# Side-chain swaps in a minibinder against an ascorbate-specific PTS IIA component

The target was the ascorbate-specific IIA component of a PTS system from Verrucomicrobiota.

Target sequence: MNLGELIKPERVSLNVRARTWTDAIREVAELLREAPEIDDFSAFLEEILAAQGGGHHWFESEVGFPHVRSGHVKNLVVAAGRSVEGLVLQEGQPPVKLIFVIGVPKQFHTEYLIAVGALARVVHEAPSRARLLRVKQPEEFVSLIAAEEQKV

Starting binder: QKKKKEKETKKELFKLMMKVAFAATIPSDPEDREKLFEYMDEQLEKHAKKLGANPNDLKKLYKELKKMFKNGKGKNVFKFVKKFKSKILQ

Modelled complex:
């Protein structure tokens, strides 16, 4: 599974309007409400919000990976959001401008974890993040990630 | 040439190792992390003969990456890998 197959343009929001982390997760996760990969969206949302005490922006980057391993997720599912103004999660830390909501099935699948790792590798690079912050359409967002995945 | 193919194999395995390392920082379940490293072990063994005379750089980096996660220092892994990237990909 490559990143262009994993991240669908209809699951990308280039204008996240939320001003708190919790509201940003809700806003981005909403893109997954009708995802066939999720059998109970309300339960999934509650699980991912409950898991956020430890957020995944540990690399002092502008990216967050709110995620949960859930029995309500049948296949790996990703929604992406961009907040141009950024969201400050912890005082003194850079604001988060790219948000990837990730649902991971309880059944172990190495390929799903490798795909998540591939995404994280791409967006860890500052030039890649800068380009993603400038795209005009969700399709461009996905195409850029897929192209950057091919780079070493 | 043999050296060009060896270099390309090394680049692909380094990229895979980076994916494994990033994946290991996102899921917090120890079983997932262990399975990721088992997968990486298999990939290194499968491609060992294609690495030629210089497989030790990747194996050393990989051993240190596993050690960092075992010691709870996974958040430092990207700084560590950045330090080794040019050496491995030359």
């Amino acid at each position: 599974m490559n990143l262009g197959e994993l991240i669908k343009p209809e699951r990308v929001s280039l204008n996240v309007r939320a001003r708190t982390w919790t509201d940003a997760i809700r806003e981005v996760a909403e893109l997954l409400r009708e995802a066939p990969e999720i059998d109970d969206f309300s339960a999934f949302l509650e699980e991912i919000l409950a898991a956020q005490g430890g957020g995944h922006h540990w690399f002092e980057s502008e990216v967050g990976f709110p995620h949960v391993r859930s029995g309500h997720v049948k296949n790996l599912v990703v929604a992406a959001g961009r907040s141009v103004e950024g969201l400050v999660l912890q005082e003194g830390q850079p604001p988060v401008k790219l948000i990837f909501v990730i649902g991971v099935p309880k059944q172990f699948h190495t390929e799903y974890l490798i795909a998540v790792g591939a995404l994280a590798r791409v967006v860890h690079e500052a030039p890649s993040r800068a380009r993603l912050l400038r795209v005009k359409q969700p399709e461009e967002f996905v195409s850029l990630i897929a192209a950057e995945e091919q780079k070493v | 040439q043999k050296k060009k193919k060896e270099k390309e194999t090394k680049k692909e395995l380094f990229k895979l190792m980076m994916k494994v390392a990033f994946a290991a920082t996102i899921p917090s379940d120890p079983e997932d992390r262990e399975k990721l490293f088992e997968y990486m072990d298999e990939q290194l063994e499968k491609h060992a003969k294609k690495l030629g005379a210089n497989p030790n750089d990747l194996k050393k980096l990989y051993k240190e990456l596993k050690k960092m996660f075992k010691n709870g220092k996974g958040k430092n892994v990207f700084k560590f890998v950045k330090k080794f990237k040019s050496k491995i990909l030359q």

All structures and binding effects described here, however plausible, were computed rather than measured.

1. The first candidate carried p.Lys85Tyr in binder helix 4, where lysine had grazed target Val152. It was predicted to bind worse than the parent sequence (the best design so far) and was discarded. Tyrosine made no steady contact, and binder Phe78 and Leu89 lost target His124 and Val152, respectively, suggesting that the ring unsettled this helix.

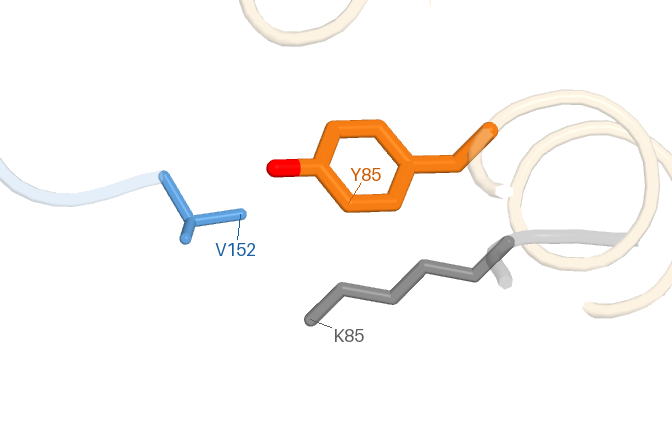
The p.Lys85Tyr swap near target Val152, with the old side chain gray, the new one orange and target residues blue. In every panel, a dashed line is a polar contact in that particular model; the text goes by what most predictions agree on, which may be fewer bonds.

2. The swaps p.Thr9Lys/p.Lys15Arg/p.Lys19Asn/p.Thr25Leu lay in helix 1. Thr9 had no steady contact, Lys15 touched target Arg121 and hydrogen-bonded to the Gln150 backbone, Lys19 lay against target Ile114, Gly117 and Ala118, and Thr25 met target Phe59. This form was predicted to grip far more tightly and became the parent sequence. Arg15 kept the backbone bond and added packing on target Gln150 and Val152, despite the like charge of Arg121. Asn19 hydrogen-bonded to that arginine, while Lys9 and Leu25 made little or no contact. Replacing a positive charge with a hydrogen-bond acceptor at position 19 may have helped, but no swap was isolated.

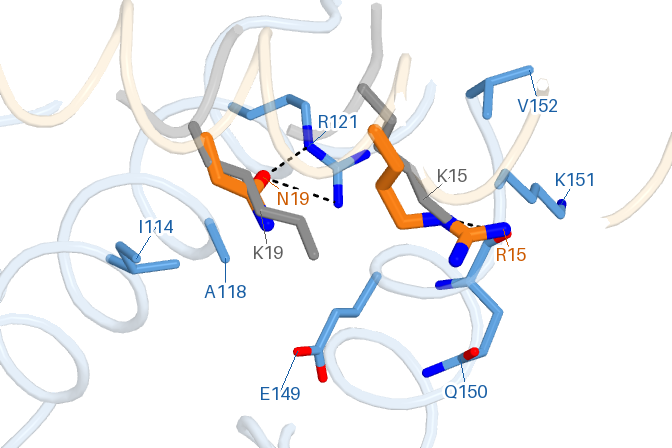
The p.Lys15Arg/p.Lys19Asn swaps with target Ala118, Arg121, Gln150 and Val152.

3. In p.Phe14Tyr/p.Ile26Leu/p.Asp32Ser/p.Leu36Ile, the old helix 1 residues touched target Val152 (Phe14) and His67 and Val116 (Ile26). In helix 2, Asp32 formed a salt bridge with target Arg69 and, like Leu36, met Leu113. Once these swaps were made, the modelled interaction was undermined. Leu26 and Ile36 still packed, but Tyr14 lost contact and Ser32 lacked the salt bridge, a plausible but unproven cause.

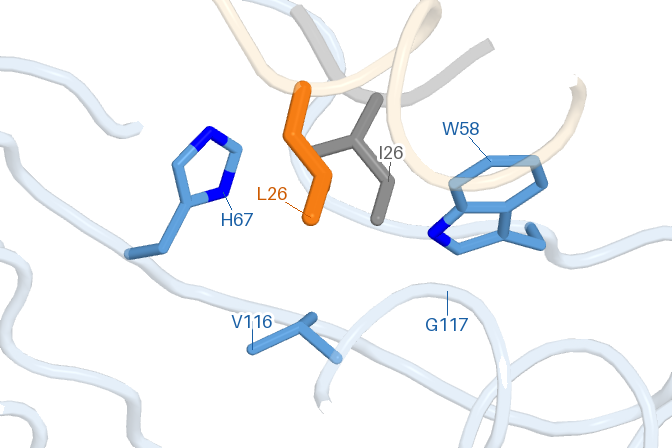
The p.Ile26Leu swap with target Trp58, His67 and Val116.

4. The swap p.Pro27Phe changed a binder loop residue that rested on target Trp58 and His67, with a backbone hydrogen bond to the latter. Here the swap raised predicted binding and was carried forward. Phenylalanine gave up that bond but reached target His67, Val104, Leu113 and Val116, probably covering a largely hydrophobic patch that proline was too small to fill.

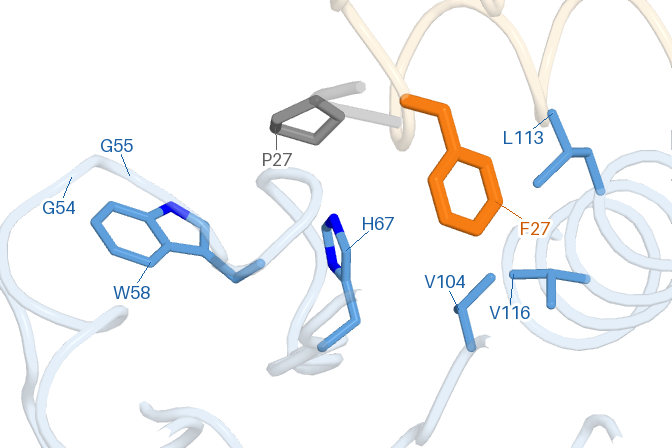
The p.Pro27Phe swap with target His67, Val104, Leu113 and Val116.

5. The swap p.Phe84Tyr altered a helix 4 residue with no steady target contact. Its computed effect was a probable wash, and the parent sequence stayed. Tyrosine likewise found no partner for its added hydroxyl.

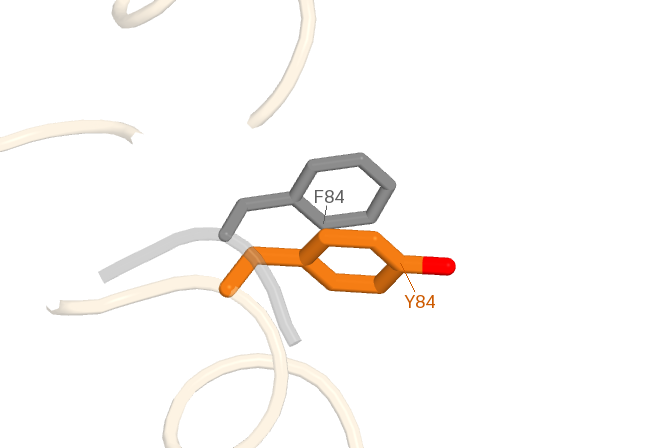
The p.Phe84Tyr swap, with no target residue close enough to draw.

6. In helix 1, p.Ala23Val replaced an alanine that brushed target Leu113, Ile114 and Gly117. The predicted verdict was strongly unfavorable. Valine packed on target Leu113 and Val116, but the binder shifted, separating its Arg15 from target Gln150 and its Phe14 from Val152. The branched side chain was probably too bulky where the two helices approached closely.

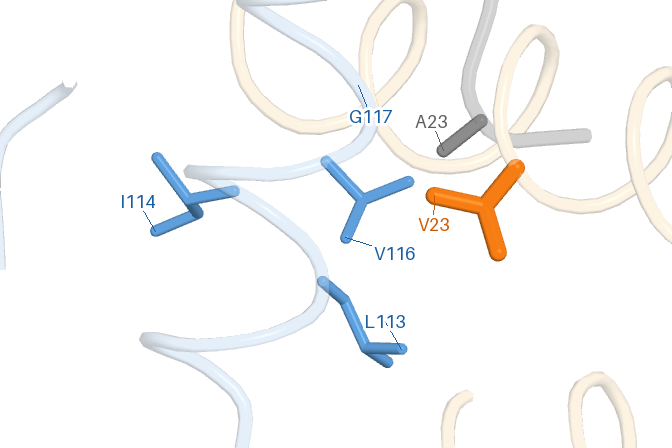
The p.Ala23Val swap with target Leu113, Ile114, Val116 and Gly117.

7. The next candidate was p.Ile26Leu/p.Phe27Trp/p.Lys35Leu/p.Leu89Glu. Ile26 had touched target Phe59, Phe65 and Val116, Phe27 its hydrophobic patch, Lys35 target Phe108, and Leu89 target Val152. It was annotated as a probably worse binder and dropped. Trp27 and Leu35 kept the old partners, and Leu26 lost target Phe59 but gained a backbone bond to His67. Glu89 left target Val152, as did binder Phe14. Placing a charge beside that nonpolar residue may have contributed.

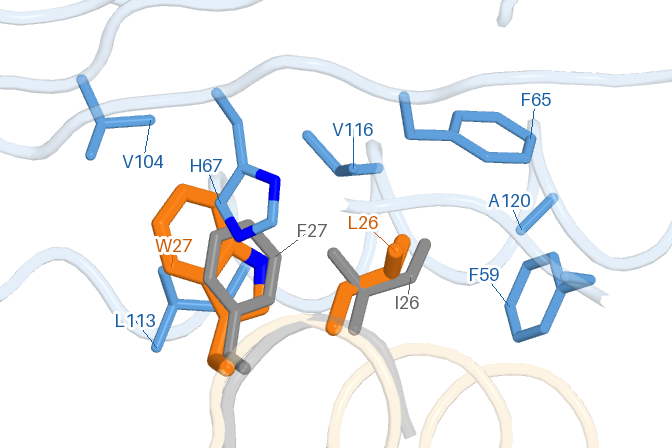
The p.Ile26Leu/p.Phe27Trp swaps with target Phe65, His67, Val104, Leu113 and Val116.

8. The swaps p.Phe14Tyr/p.Leu25Gln/p.Phe27Ile/p.Tyr39Ala changed residues touching, in order, target Val152, Phe59, the patch around Val104, and Thr110 with Ile114. This form was predicted to grip far less tightly. Tyr14 held its contact and Gln25 only skimmed its partner, while Ile27 retained just target Leu113 and Ala39 just Thr110. Removing the rings at 27 and 39 probably left hydrophobic surface uncovered, although their shares could not be separated.

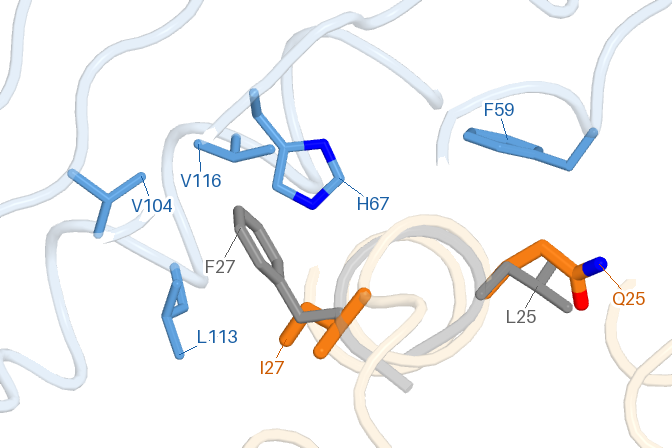
The p.Phe27Ile/p.Leu25Gln swaps with target Phe59, His67, Val104, Leu113 and Val116.

9. The candidate p.Arg15Lys/p.Phe22Lys/p.Leu25Trp/p.Ile26Tyr remodelled helix 1. Arg15 had met target Arg121, Gln150 and Val152, and Phe22 target Gly117, Ala120, Arg121 and His124. Phe22, Leu25 and Ile26 all touched target Phe59. With these swaps the modelled interaction was roughly preserved, and the parent sequence was retained. Lys15 kept its partners, while Lys22 lay along the same target helix and hydrogen-bonded to His124. Trp25 made little contact, and Tyr26 turned toward target Trp58 and Glu60, hydrogen-bonding to the latter. These gains may have offset binder Phe27 losing target Val104 and Leu113.

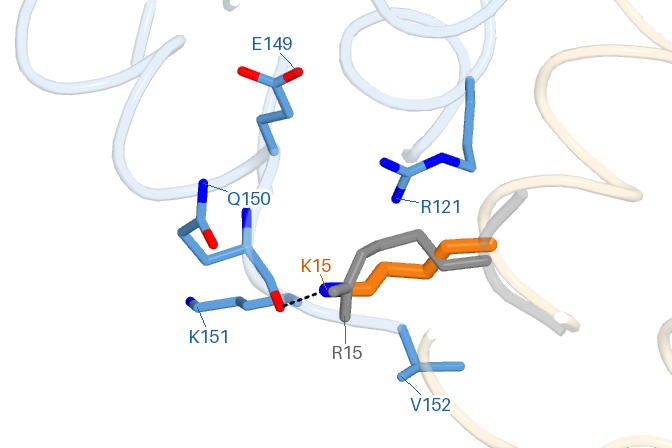
The p.Arg15Lys swap with target Arg121, Gln150 and Val152.

10. In p.Arg15Lys/p.Asn19Asp/p.Leu25Ile/p.Phe27Ser, Arg15 had bonded to the target Gln150 backbone and Asn19 to target Arg121, while Leu25 met target Phe59 and Phe27 filled its patch. Here the swaps lowered predicted binding. Lys15 kept its bond and Asp19 formed a salt bridge with target Arg121, but Ile25 lost contact and Ser27 merely grazed target His67. The missing ring probably outweighed the new charge pair, consistent with candidate 4.

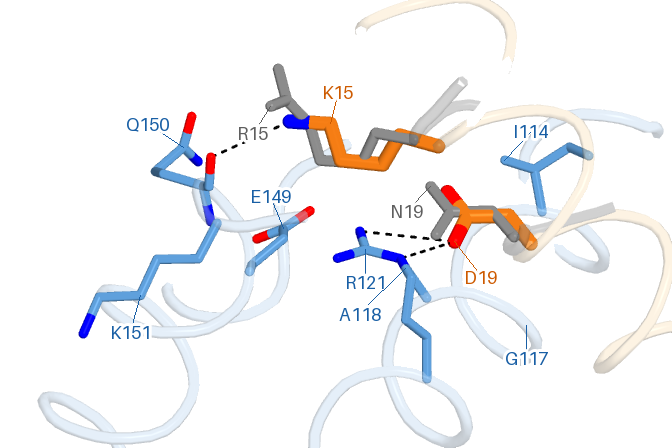
The p.Arg15Lys/p.Asn19Asp swaps with target Ala118, Arg121 and Gln150.

11. The swap p.Asn71Asp lay in helix 3, at a position without steady target contact. Predicted binding was about level, and the swap was not kept. The new negative charge apparently had nothing on the target to engage.

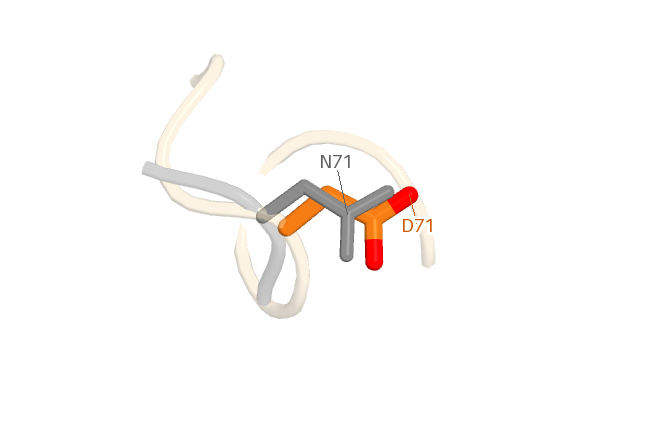
The p.Asn71Asp swap, with no target residue within drawing range.

12. The candidate p.Phe22Asp/p.Asp32Leu/p.Leu36Val/p.Tyr39Phe altered helices 1 and 2. Phe22 had lain along the target helix from Gly117 to His124, Asp32 paired with target Arg69, and Leu36 and Tyr39 flanked target Ile114. The computed verdict was strongly unfavorable. No reliable bound arrangement emerged, so new contacts could not be read. Short, charged aspartate may have failed to cover the surface that phenylalanine or lysine could span, and leucine could not form a salt bridge.

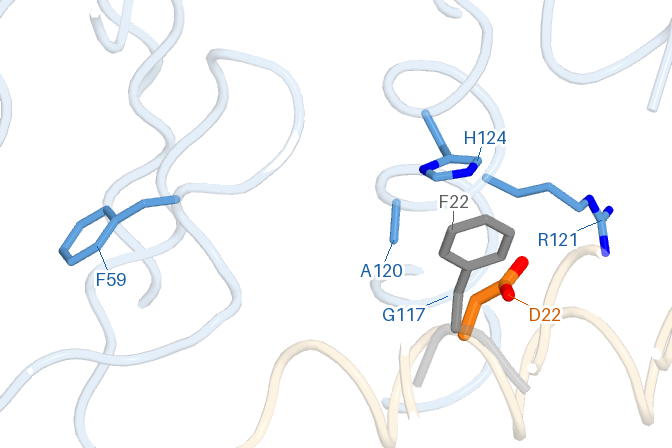
The p.Phe22Asp swap with target Gly117, Ala120, Arg121 and His124.

13. In p.Lys11Gln/p.Phe14Tyr/p.Lys35Asn/p.Tyr39Phe, Lys11 and Phe14 had touched target Val152, Lys35 target Phe108, and Tyr39 target Thr110 and Ile114. The change was annotated as probably neutral and was not adopted. Gln11 and Tyr14 lost their contact, whereas Asn35 and Phe39 kept theirs. This suggested that position 39 worked through its ring rather than its hydroxyl, and that some packing on target Val152 was dispensable.

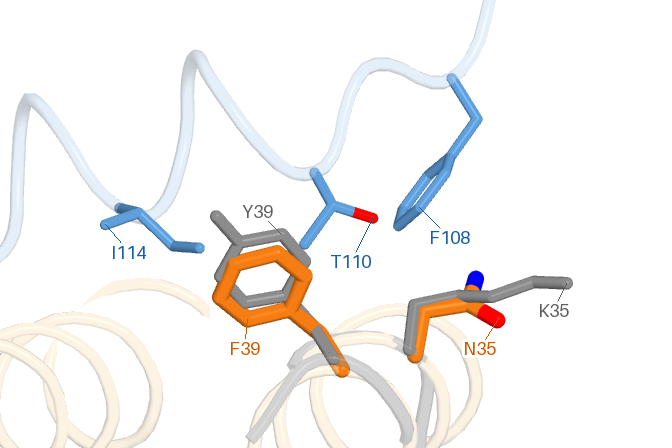
The p.Tyr39Phe/p.Lys35Asn swaps with target Phe108, Thr110 and Ile114.

14. The swap p.Phe78Ile replaced a helix 4 residue that had no steady target contact in the parent sequence. This form was predicted to grip more tightly and was carried forward. Isoleucine packed on target His124, and binder Lys82 gained a hydrogen bond to His124 and a salt bridge with target Glu125. The smaller side chain may have let helix 4 settle closer.

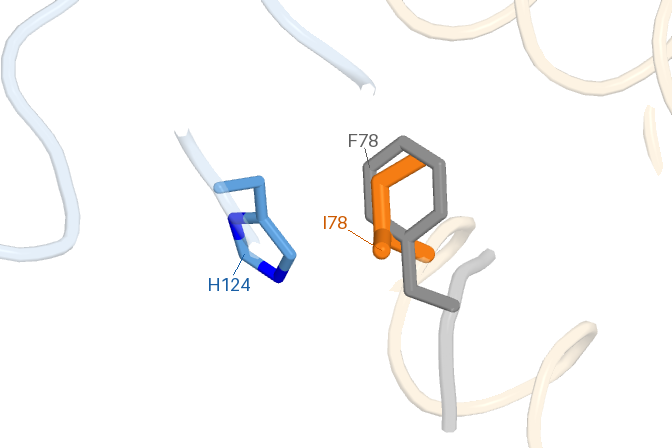
The p.Phe78Ile swap with target His124.

15. Also in helix 4, p.Asn76Asp changed a residue that did not steadily touch the target. Once it was made, the modelled interaction was essentially preserved, and the parent sequence stood. Aspartate made no contact either, which probably explained the indifference.

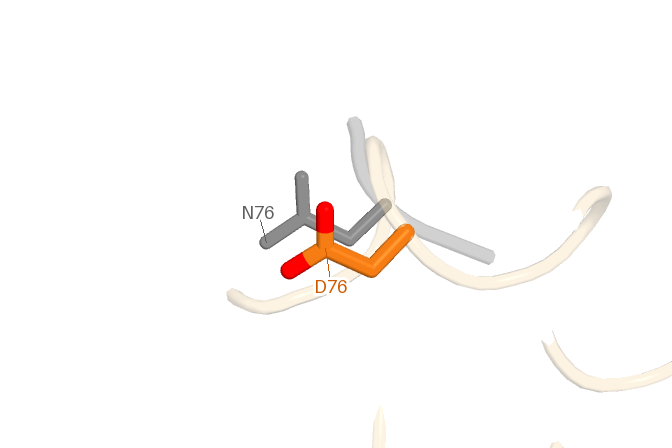
The p.Asn76Asp swap, with no target residue near enough to show.

16. The swap p.Leu16Phe enlarged a helix 1 residue that packed on target Ile114. Here the swap lowered predicted binding and was discarded. Phenylalanine touched the same residue, so the contacts did not explain the decline.

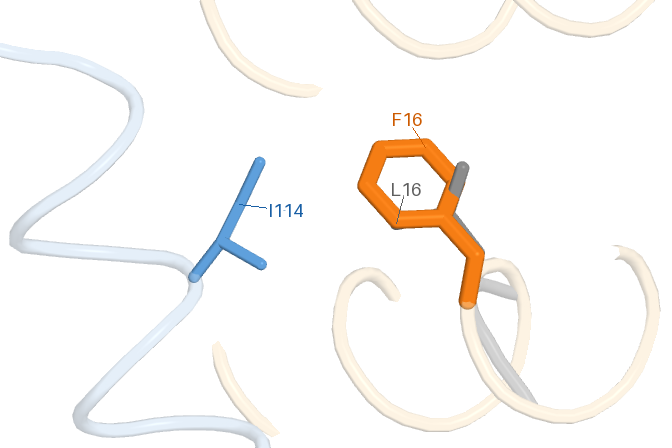
The p.Leu16Phe swap with target Ile114.

17. In helix 2, p.Lys50Thr replaced a lysine without a steady target partner. The computed result was a probable wash, leaving the parent sequence unchanged. Threonine also stayed clear of the target, so the lost charge apparently mattered little.

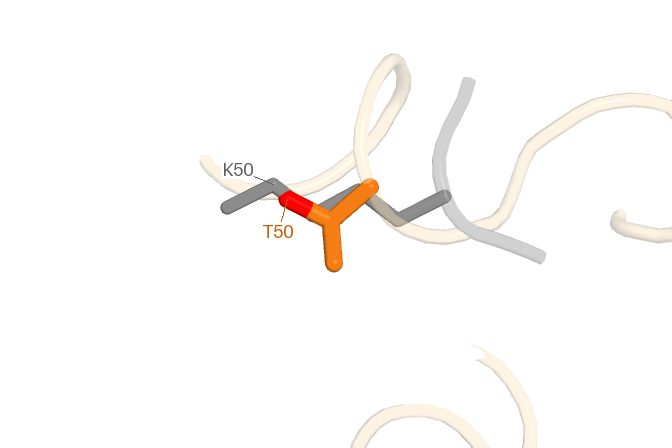
The p.Lys50Thr swap, with no target residue close enough to draw.

18. The swap p.Val20Ala shortened a helix 1 residue resting on target Ile114. The predicted verdict was unfavorable, and valine was retained. Alanine scarcely reached that isoleucine, and binder Leu16 also lost contact with it, suggesting that valine supported a small hydrophobic cluster.

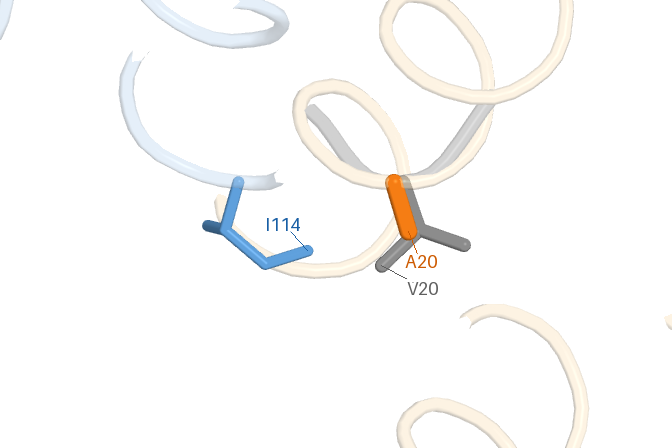
The p.Val20Ala swap with target Ile114.

The best design overall was candidate 14, which carried p.Thr9Lys/p.Lys15Arg/p.Lys19Asn/p.Thr25Leu/p.Pro27Phe/p.Phe78Ile. It was predicted to bind far better than the starting binder, with a confidently modelled interface.

Final binder: QKKKKEKEKKKELFRLMMNVAFAALIFSDPEDREKLFEYMDEQLEKHAKKLGANPNDLKKLYKELKKMFKNGKGKNVIKFVKKFKSKILQ

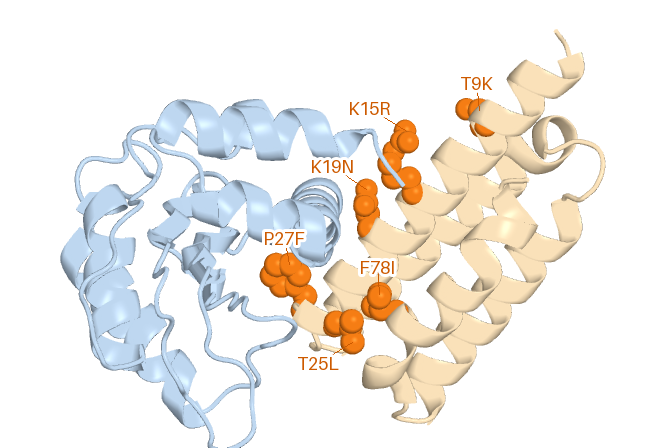
The final complex, with the target pale blue, the binder pale orange and side chains that differ from the start as orange spheres.

The predictions favored a binder that covered the target helix from Thr110 to His124 with closely fitted, mostly nonpolar side chains. Single swaps gave the firmest guidance: phenylalanine at binder position 27 for target His67, Val104, Leu113 and Val116; leucine at 16 and valine at 20 for target Ile114; a small alanine at 23; and isoleucine at 78, which met target His124 while binder Lys82 paired with target Glu125.

Grouped swaps pointed, less certainly, to a long side chain at binder position 22, a ring at 39 and aspartate at 32 opposite target Arg69. They also supported asparagine at 19 beside target Arg121, arginine or lysine at 15 for the target Gln150 backbone, and leucine at 89 against target Val152. The predictions disfavored added bulk at 16 or 23, alanine at 20, tyrosine at 85, and combinations that removed the ring at 27 or the acid at 32. Swaps at positions that remained clear of the target generally offered no predicted gain.